# A nanobody against a nucleotidyltransferase substrate binding protein

The target is a nucleotidyltransferase substrate binding protein from Deinococci.

Target sequence: MDRLAQRISIAHRALETLAELPLGSSADTVIRDAAIQRFEYTLEAVWKAAQLYFRECEGIDLASPKSPKGVVRACYEVGILTEAEGRWGMQMVDDRNSTAHTYNEELAKAIFSRLPEHLALMRRLLEALGRNA

Starting nanobody, numbered sequentially along the chain: EVQLVESGGGLVQAGESLRLSCAASGSISSYAFLGWYRQPPGKQREGVAAIFSGDELYYAESVKGRFAISKANAKNTVYLQMNSLRPEDTAVYYCKVAEDSKQYWGQGTQVTVSS

All structures and binding outcomes described here are computed predictions rather than measurements.

## The target's Ile60, Val78 and Gly79

Round 1 makes Tyr58Ile in the binder's CDR2. Tyr58 lies against the target's Ile60 and hydrogen-bonds to the backbone of Asp61. Against the baseline, here the starting design, the variant shows a large predicted loss in affinity and is set aside. No reliable complex emerges. Isoleucine is shorter and has no polar group, so it probably cannot replace the ring's reach or hydrogen bonding.

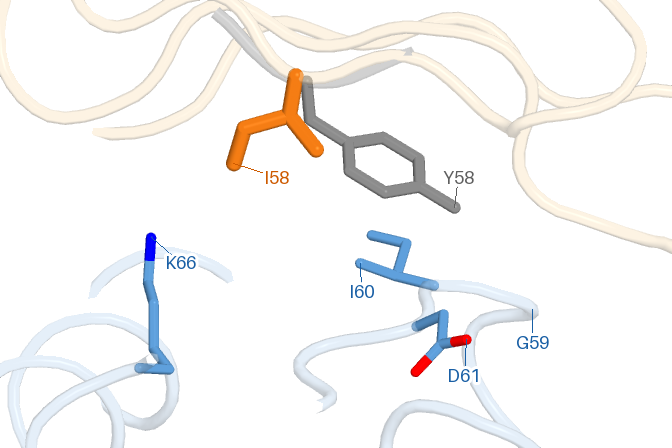
Tyr58Ile is overlaid on the earlier pose near the target's Ile60 and Asp61, with the old side chain gray, the new one orange and target residues blue. Throughout, dashed lines are the polar contacts of just the one model drawn; the text follows the consensus of the predictions, so the two can differ.

Round 2 tries Gln103Tyr in CDR3, where the glutamine rests on the target's Gly79 and hydrogen-bonds to Asn132. Predicted binding is greatly weakened, and the baseline stands. The variant has no dependable placement, perhaps because a rigid ring cannot follow the path of the flexible amide side chain.

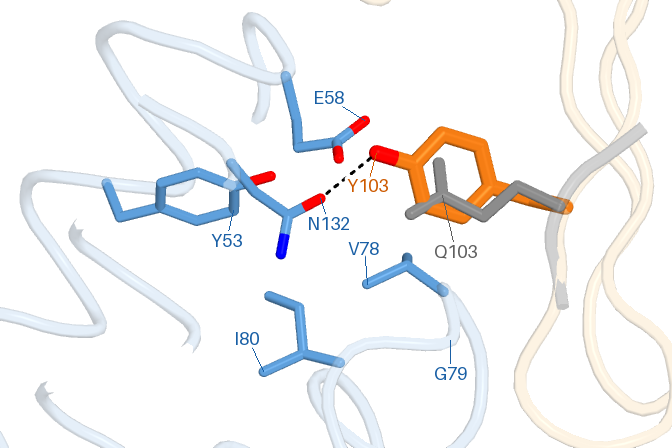
Gln103Tyr is shown with the target's Gly79, Ile80 and Asn132.

Round 3 combines Phe33Lys in CDR1 with Ala98His in CDR3. Both original residues touch the target's Val78, and Phe33 also meets Glu77. If these substitutions are made, binding is likely to be far poorer, so neither is kept. The binding mode becomes uncertain. Either a charge or added bulk could disturb the nonpolar contact with Val78.

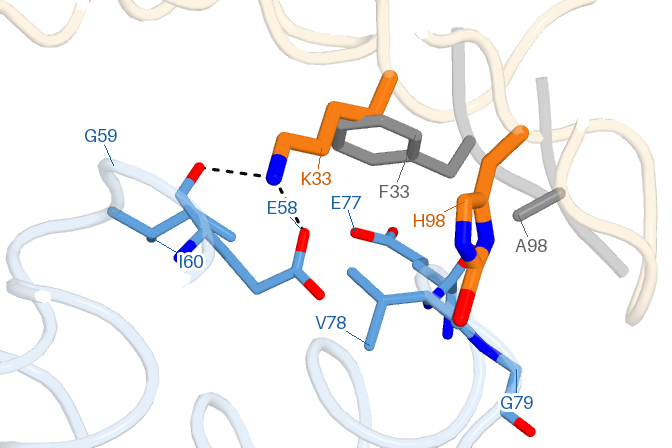
Phe33Lys and Ala98His are shown with the target's Glu77 and Val78.

## The target's stretch from Ala74 to Glu83

Round 4 makes Ser101Tyr in CDR3. The serine pairs its backbone with that of the target's Leu81 and touches Thr82. Put simply, the binder is predicted to hold more tightly, and this variant becomes the baseline. Tyr101 keeps the backbone bond, lies against the target's Ile80, Leu81, Thr82 and Arg124, and hydrogen-bonds to Arg124 and Arg131. The broad ring and polar tip plausibly recruit surface beyond serine's reach.

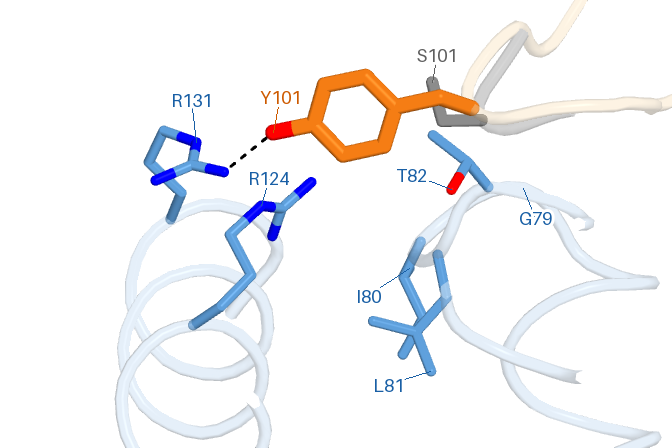
Ser101Tyr is shown with the target's Ile80, Leu81, Thr82, Arg124 and Arg131.

Round 5 pairs Phe52Tyr in CDR2 with Lys102Tyr in CDR3. Phe52 sits on the target's Ala74 and Glu77, while Lys102 only grazes Gly79. With both in place, binding is expected to fall far below the baseline, and the pair is dropped. No convincing arrangement is found. A hydroxyl at 52 may be hard to accommodate against the helix, but the second tyrosine could equally be responsible.

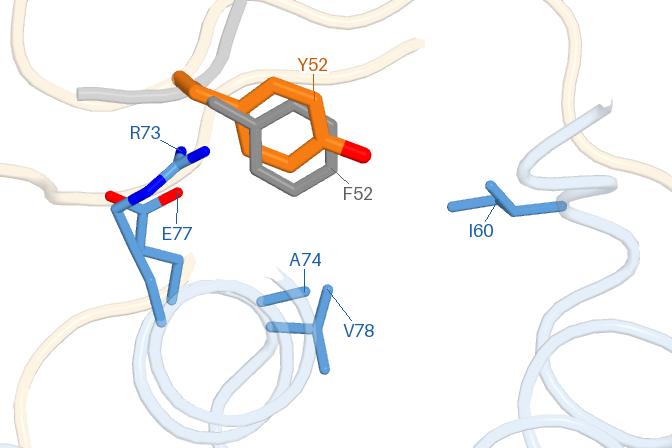
Phe52Tyr is overlaid on the earlier pose beside the target's Ala74, Glu77 and Val78.

Round 6 introduces Phe33Glu and Tyr58Trp. In this baseline Phe33 contacts the target's Ile60, Glu77 and Val78, and Tyr58 still meets Ile60 and the Asp61 backbone. The predicted effect is strongly unfavorable, and neither substitution stays. The complex cannot be placed with confidence. A carboxylate beside Glu77 may be repelled, and tryptophan may crowd Ile60.

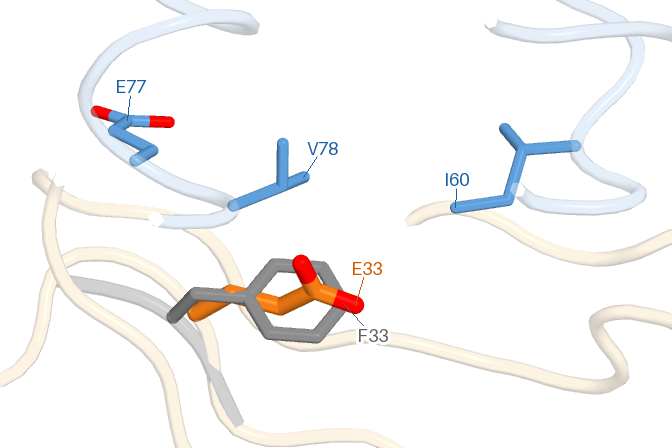
Phe33Glu is overlaid on the earlier pose with the target's Ile60, Glu77 and Val78.

Round 7 makes Asp100Asn alone. This CDR3 aspartate leans on the target's Thr82 and hydrogen-bonds to the Glu83 backbone. The variant shows a large computed loss in affinity and is discarded. It yields no trustworthy pose, which the contacts do not explain, since asparagine is similar in size and can also form hydrogen bonds.

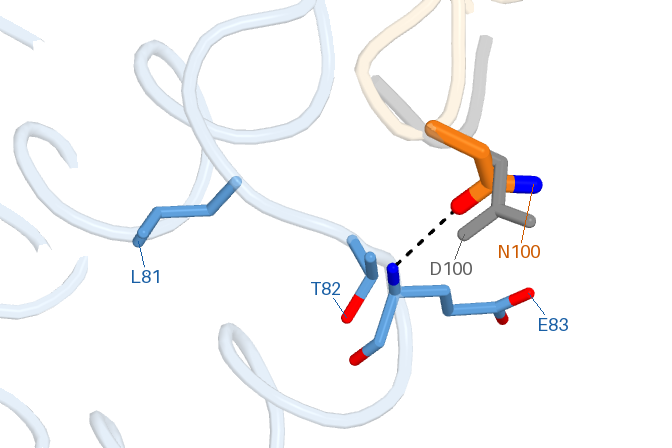
Asp100Asn is shown with the target's Leu81, Thr82 and Glu83.

Round 8 combines Ala98His and Asp100Glu, replacing residues that touch the target's Val78 and its Thr82 and Glu83, respectively. Predicted binding is much weaker than the baseline, which is retained. The geometry of binding is unresolved. Both side chains grow and may crowd CDR3 against the target, though their effects cannot be separated.

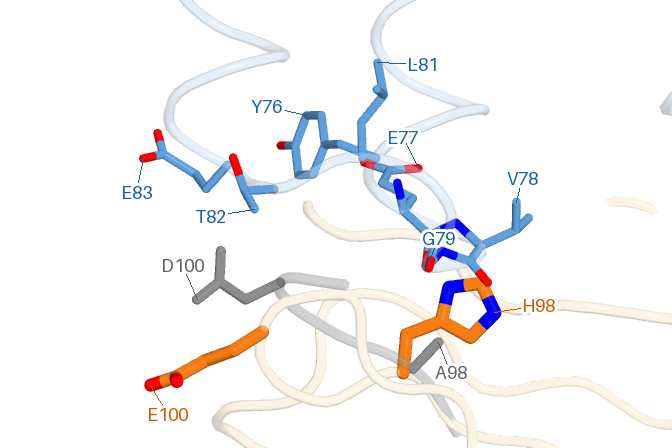
Ala98His and Asp100Glu are overlaid on the earlier pose near the target's Val78, Thr82 and Glu83.

## The binder's CDR1 and CDR2, with position 101

Round 9 tries Gly54Asp in CDR2, where the glycine has no consistent contact with the target. With this substitution, binding is likely to be far poorer, and glycine stays. No firm pose results, and direct contacts offer no explanation. The loop may need a backbone conformation that glycine adopts most easily.

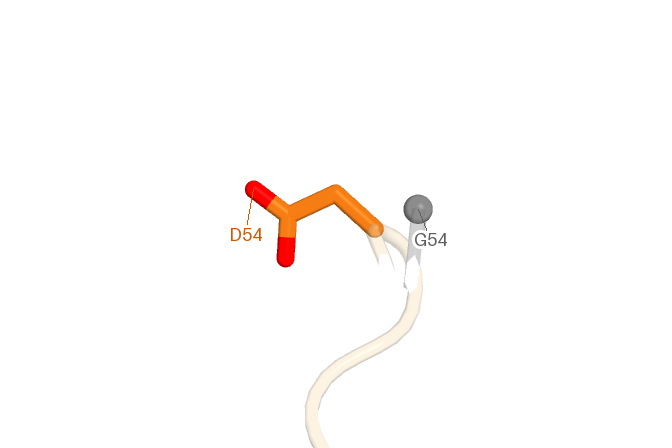
Gly54Asp is shown with no target residue near enough to be drawn.

Round 10 makes Glu56Thr in CDR2 and Tyr101Gly in CDR3. Glu56 forms a salt bridge with the target's Lys66, while Tyr101 spans Ile80 to Thr82 and reaches Arg124 and Arg131. The binder is predicted to hold far less tightly, so the baseline is unchanged. The variant finds no well-defined position. Threonine cannot form the salt bridge and glycine removes the ring, so either could contribute.

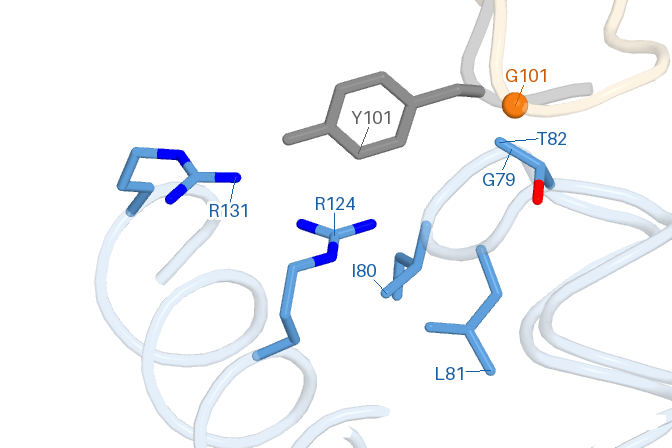
Tyr101Gly is shown with the target's Leu81, Thr82, Arg124 and Arg131.

Round 11 pairs Tyr101Gly with Ala32Asn in CDR1. The tyrosine has the same contacts as before, and Ala32 rests on the target's Glu77. Binding is expected to rise far above the baseline, and both substitutions are carried forward. Asn32 lies against the target's Tyr76 and hydrogen-bonds to the side chain and backbone of Glu77, while Gly101 keeps only the backbone bond to Leu81.

The wider interface shifts too. The binder's Phe52 gains the target's Val78, Ser53 bonds to Arg73 through a backbone interaction, and Gly47 exchanges its backbone partner from Gly59 to Cys57. Phe33 leaves the target's Ile60, and Tyr58 loses its bond to Asp61. The amide at 32 plausibly anchors this arrangement, although neither substitution is tested alone. The tyrosine at 101 is evidently dispensable in this setting, which casts suspicion on Glu56Thr in round 10.

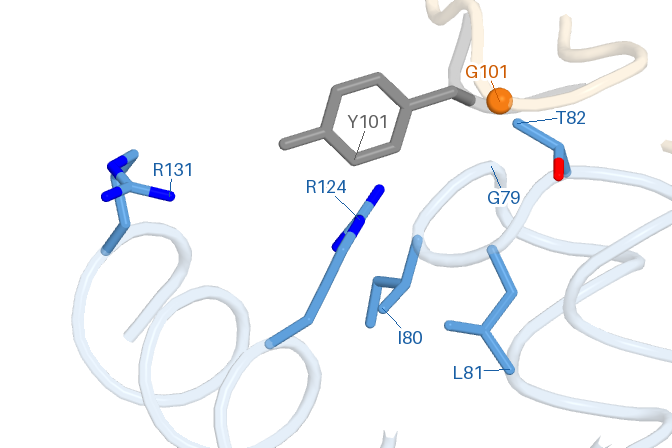
Tyr101Gly is shown beside the target's Ile80, Leu81, Thr82, Arg124 and Arg131.

## The binder's side chains facing Ile60, Val78 and Glu83

Round 12 introduces Ala98Phe and Asp100Pro. Ala98 touches the target's Val78, and Asp100 bonds to the Glu83 backbone while now sitting close to that residue's negative charge. The predicted effect is strongly unfavorable, and the pair is rejected. No credible complex forms in the model. Phenylalanine may be too large, and proline may distort CDR3.

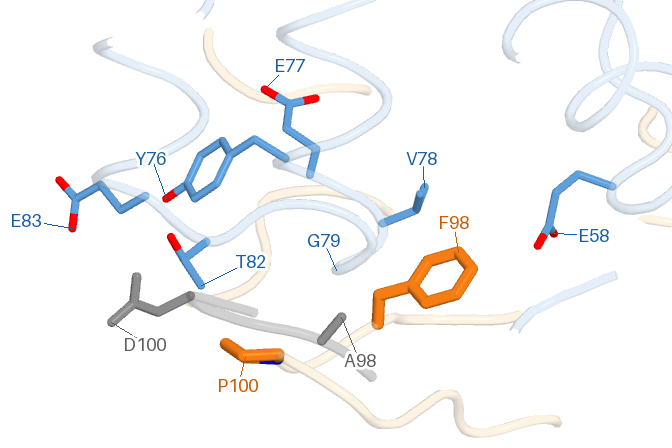
Ala98Phe and Asp100Pro are shown with the target's Val78, Thr82 and Glu83.

Round 13 makes Phe33Gly, removing the ring that covers the target's Glu77 and Val78. The variant shows a predicted loss in affinity and is not kept. Gly33 only brushes Glu77, and the binder's Phe52 loses the target's Ala74. New interactions, including a salt bridge from the binder's Lys96 to the target's Glu58, apparently do not make up for the missing packing.

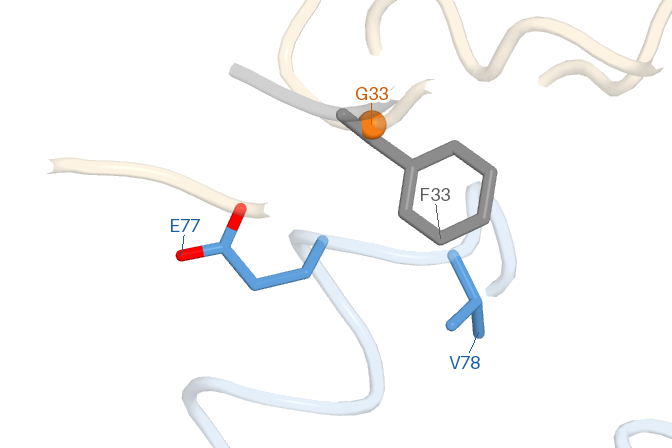
Phe33Gly is shown with the target's Glu77 and Val78.

Round 14 combines Phe33Trp and Gly101Ser. Phe33 covers the target's Glu77 and Val78, and Gly101 pairs with the Leu81 backbone. Predicted binding is greatly weakened, and the baseline holds. The variant's placement is unreliable. Because the starting design accommodates Ser101, the bulkier ring at 33 is the likelier cause, though this is unproven.

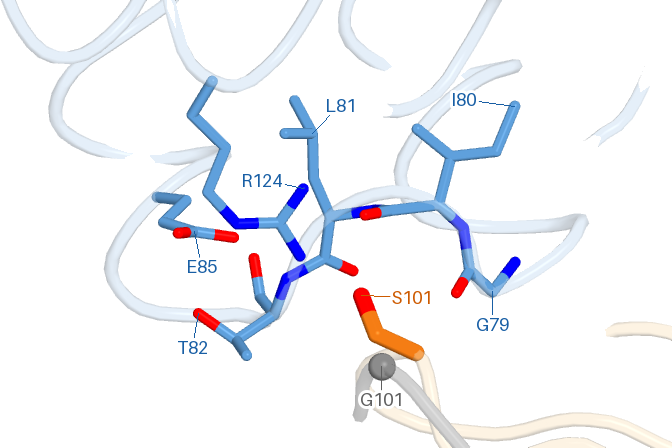
Gly101Ser is overlaid on the earlier pose near the target's Leu81 and Thr82.

Round 15 makes Tyr58Arg and Tyr59Arg in CDR2. Tyr58 rests on the target's Ile60, while Tyr59 just skims Gly59. If both are made, binding is likely to be poorer, so the tyrosines remain. Arg58 forms a salt bridge with the target's Glu77 instead of contacting Ile60, and Arg59 lightly touches Asp61 and Leu62. The binder's Asn32, Phe33 and Phe52 lose packing on the target's Tyr76, Glu77 and Ala74, respectively. The new charge pair seems to come at the expense of a close fit.

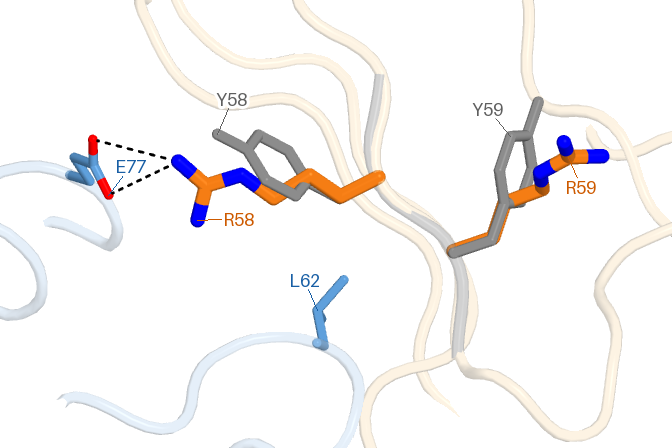
Tyr58Arg and Tyr59Arg are shown near the target's Leu62 and Glu77, with the old binder overlaid on the new pose.

Round 16 pairs Tyr58His with Asp100Asn. Tyr58 contacts the target's Ile60, and Asp100 bonds to the Glu83 backbone near its like charge. The binder is predicted to hold more tightly, and this variant becomes the baseline. His58 keeps a ring on Ile60, while Asn100 keeps the hydrogen bond without the charge. Relief of repulsion is a plausible reason, but histidine may contribute as well. Asp100Asn alone fares badly in round 7, before this like-charge contact appears, so any benefit seems to depend on context.

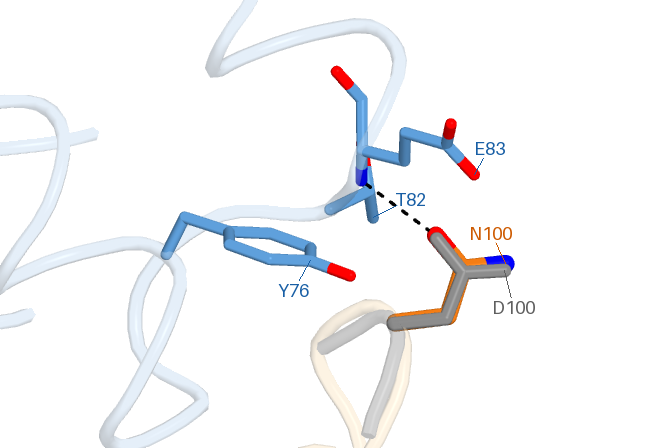
Asp100Asn is shown with the target's Tyr76, Thr82 and Glu83.

Round 17 tries Phe33Leu, again replacing the ring on the target's Glu77 and Val78. Binding is expected to drop far below the baseline, and phenylalanine stays. Leu33 touches only Val78. The binder's Asn32 trades its hydrogen bonds to the target's Glu77 for bonds to Tyr76, and Phe52 loses Ala74. Hydrophobicity alone seems insufficient, and the flat ring may help position its neighbors. The contacts do not clearly explain why this loss exceeds that with glycine on the earlier baseline.

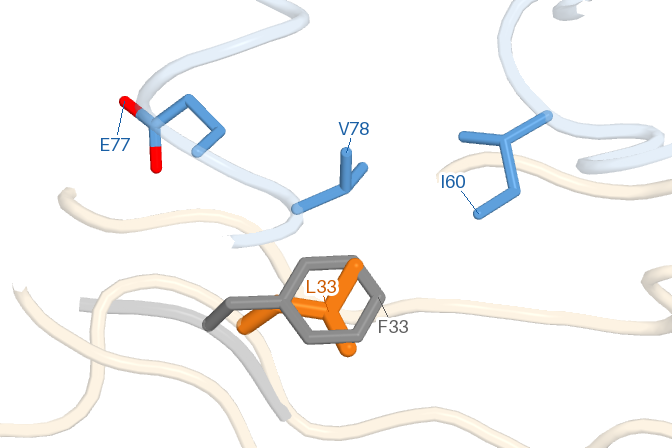
Phe33Leu is shown with the target's Ile60, Glu77 and Val78.

## What the target asks of a binder

The best design comes from round 16 and carries Ala32Asn, Tyr58His, Asp100Asn and Ser101Gly. It has a confidently modelled interface and is predicted to bind far better than the starting nanobody.

Its sequence is: EVQLVESGGGLVQAGESLRLSCAASGSISSYNFLGWYRQPPGKQREGVAAIFSGDELHYAESVKGRFAISKANAKNTVYLQMNSLRPEDTAVYYCKVAENGKQYWGQGTQVTVSS

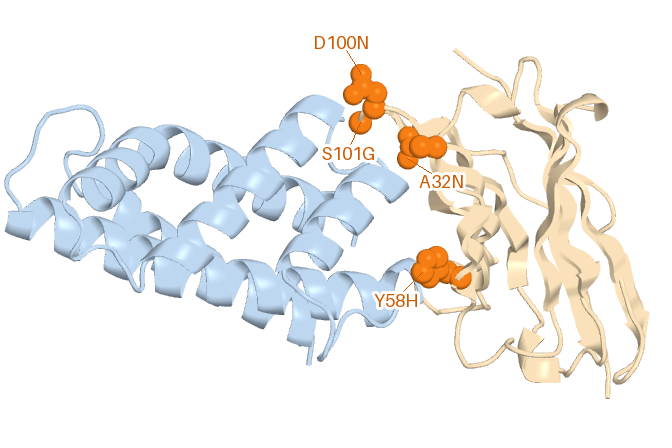
The final complex is shown with the target pale blue, the binder pale orange and the side chains that differ from the start as orange spheres.

The predictions favor a binder centred on the target's helix bearing Ala74, Glu77 and Val78. Phenylalanines at binder positions 33 and 52 cover this surface, while the neutral polar Asn32 and Ser53 hydrogen-bond to Glu77. A compact ring at 58 meets the target's Ile60, and Glu56 pairs with a positive residue, Arg73 in the best design. From the framework, the binder's Tyr37 and Gly47 engage the target's Glu58 and Cys57.

Along CDR3, the predictions favor hydrogen bonds to the target's backbone, from Lys96 to Val78, Asn100 to Glu83 and Gln103 to Gly79, with Gln103 also reaching Asn132. Position 101 accepts tyrosine or glycine in different settings, and asparagine at 100 is favored only alongside the other retained substitutions.

The predictions argue against replacing the binder's Phe33, putting isoleucine at 58, aspartate at 54 or tyrosine at 103. Enlarging Ala98 and placing arginines at 58 and 59 also look unfavorable, though these are tested only in combination. Overall, they favor preserving the aromatic fit around the target's Glu77 and Val78 and surrounding it with well-placed hydrogen bonds.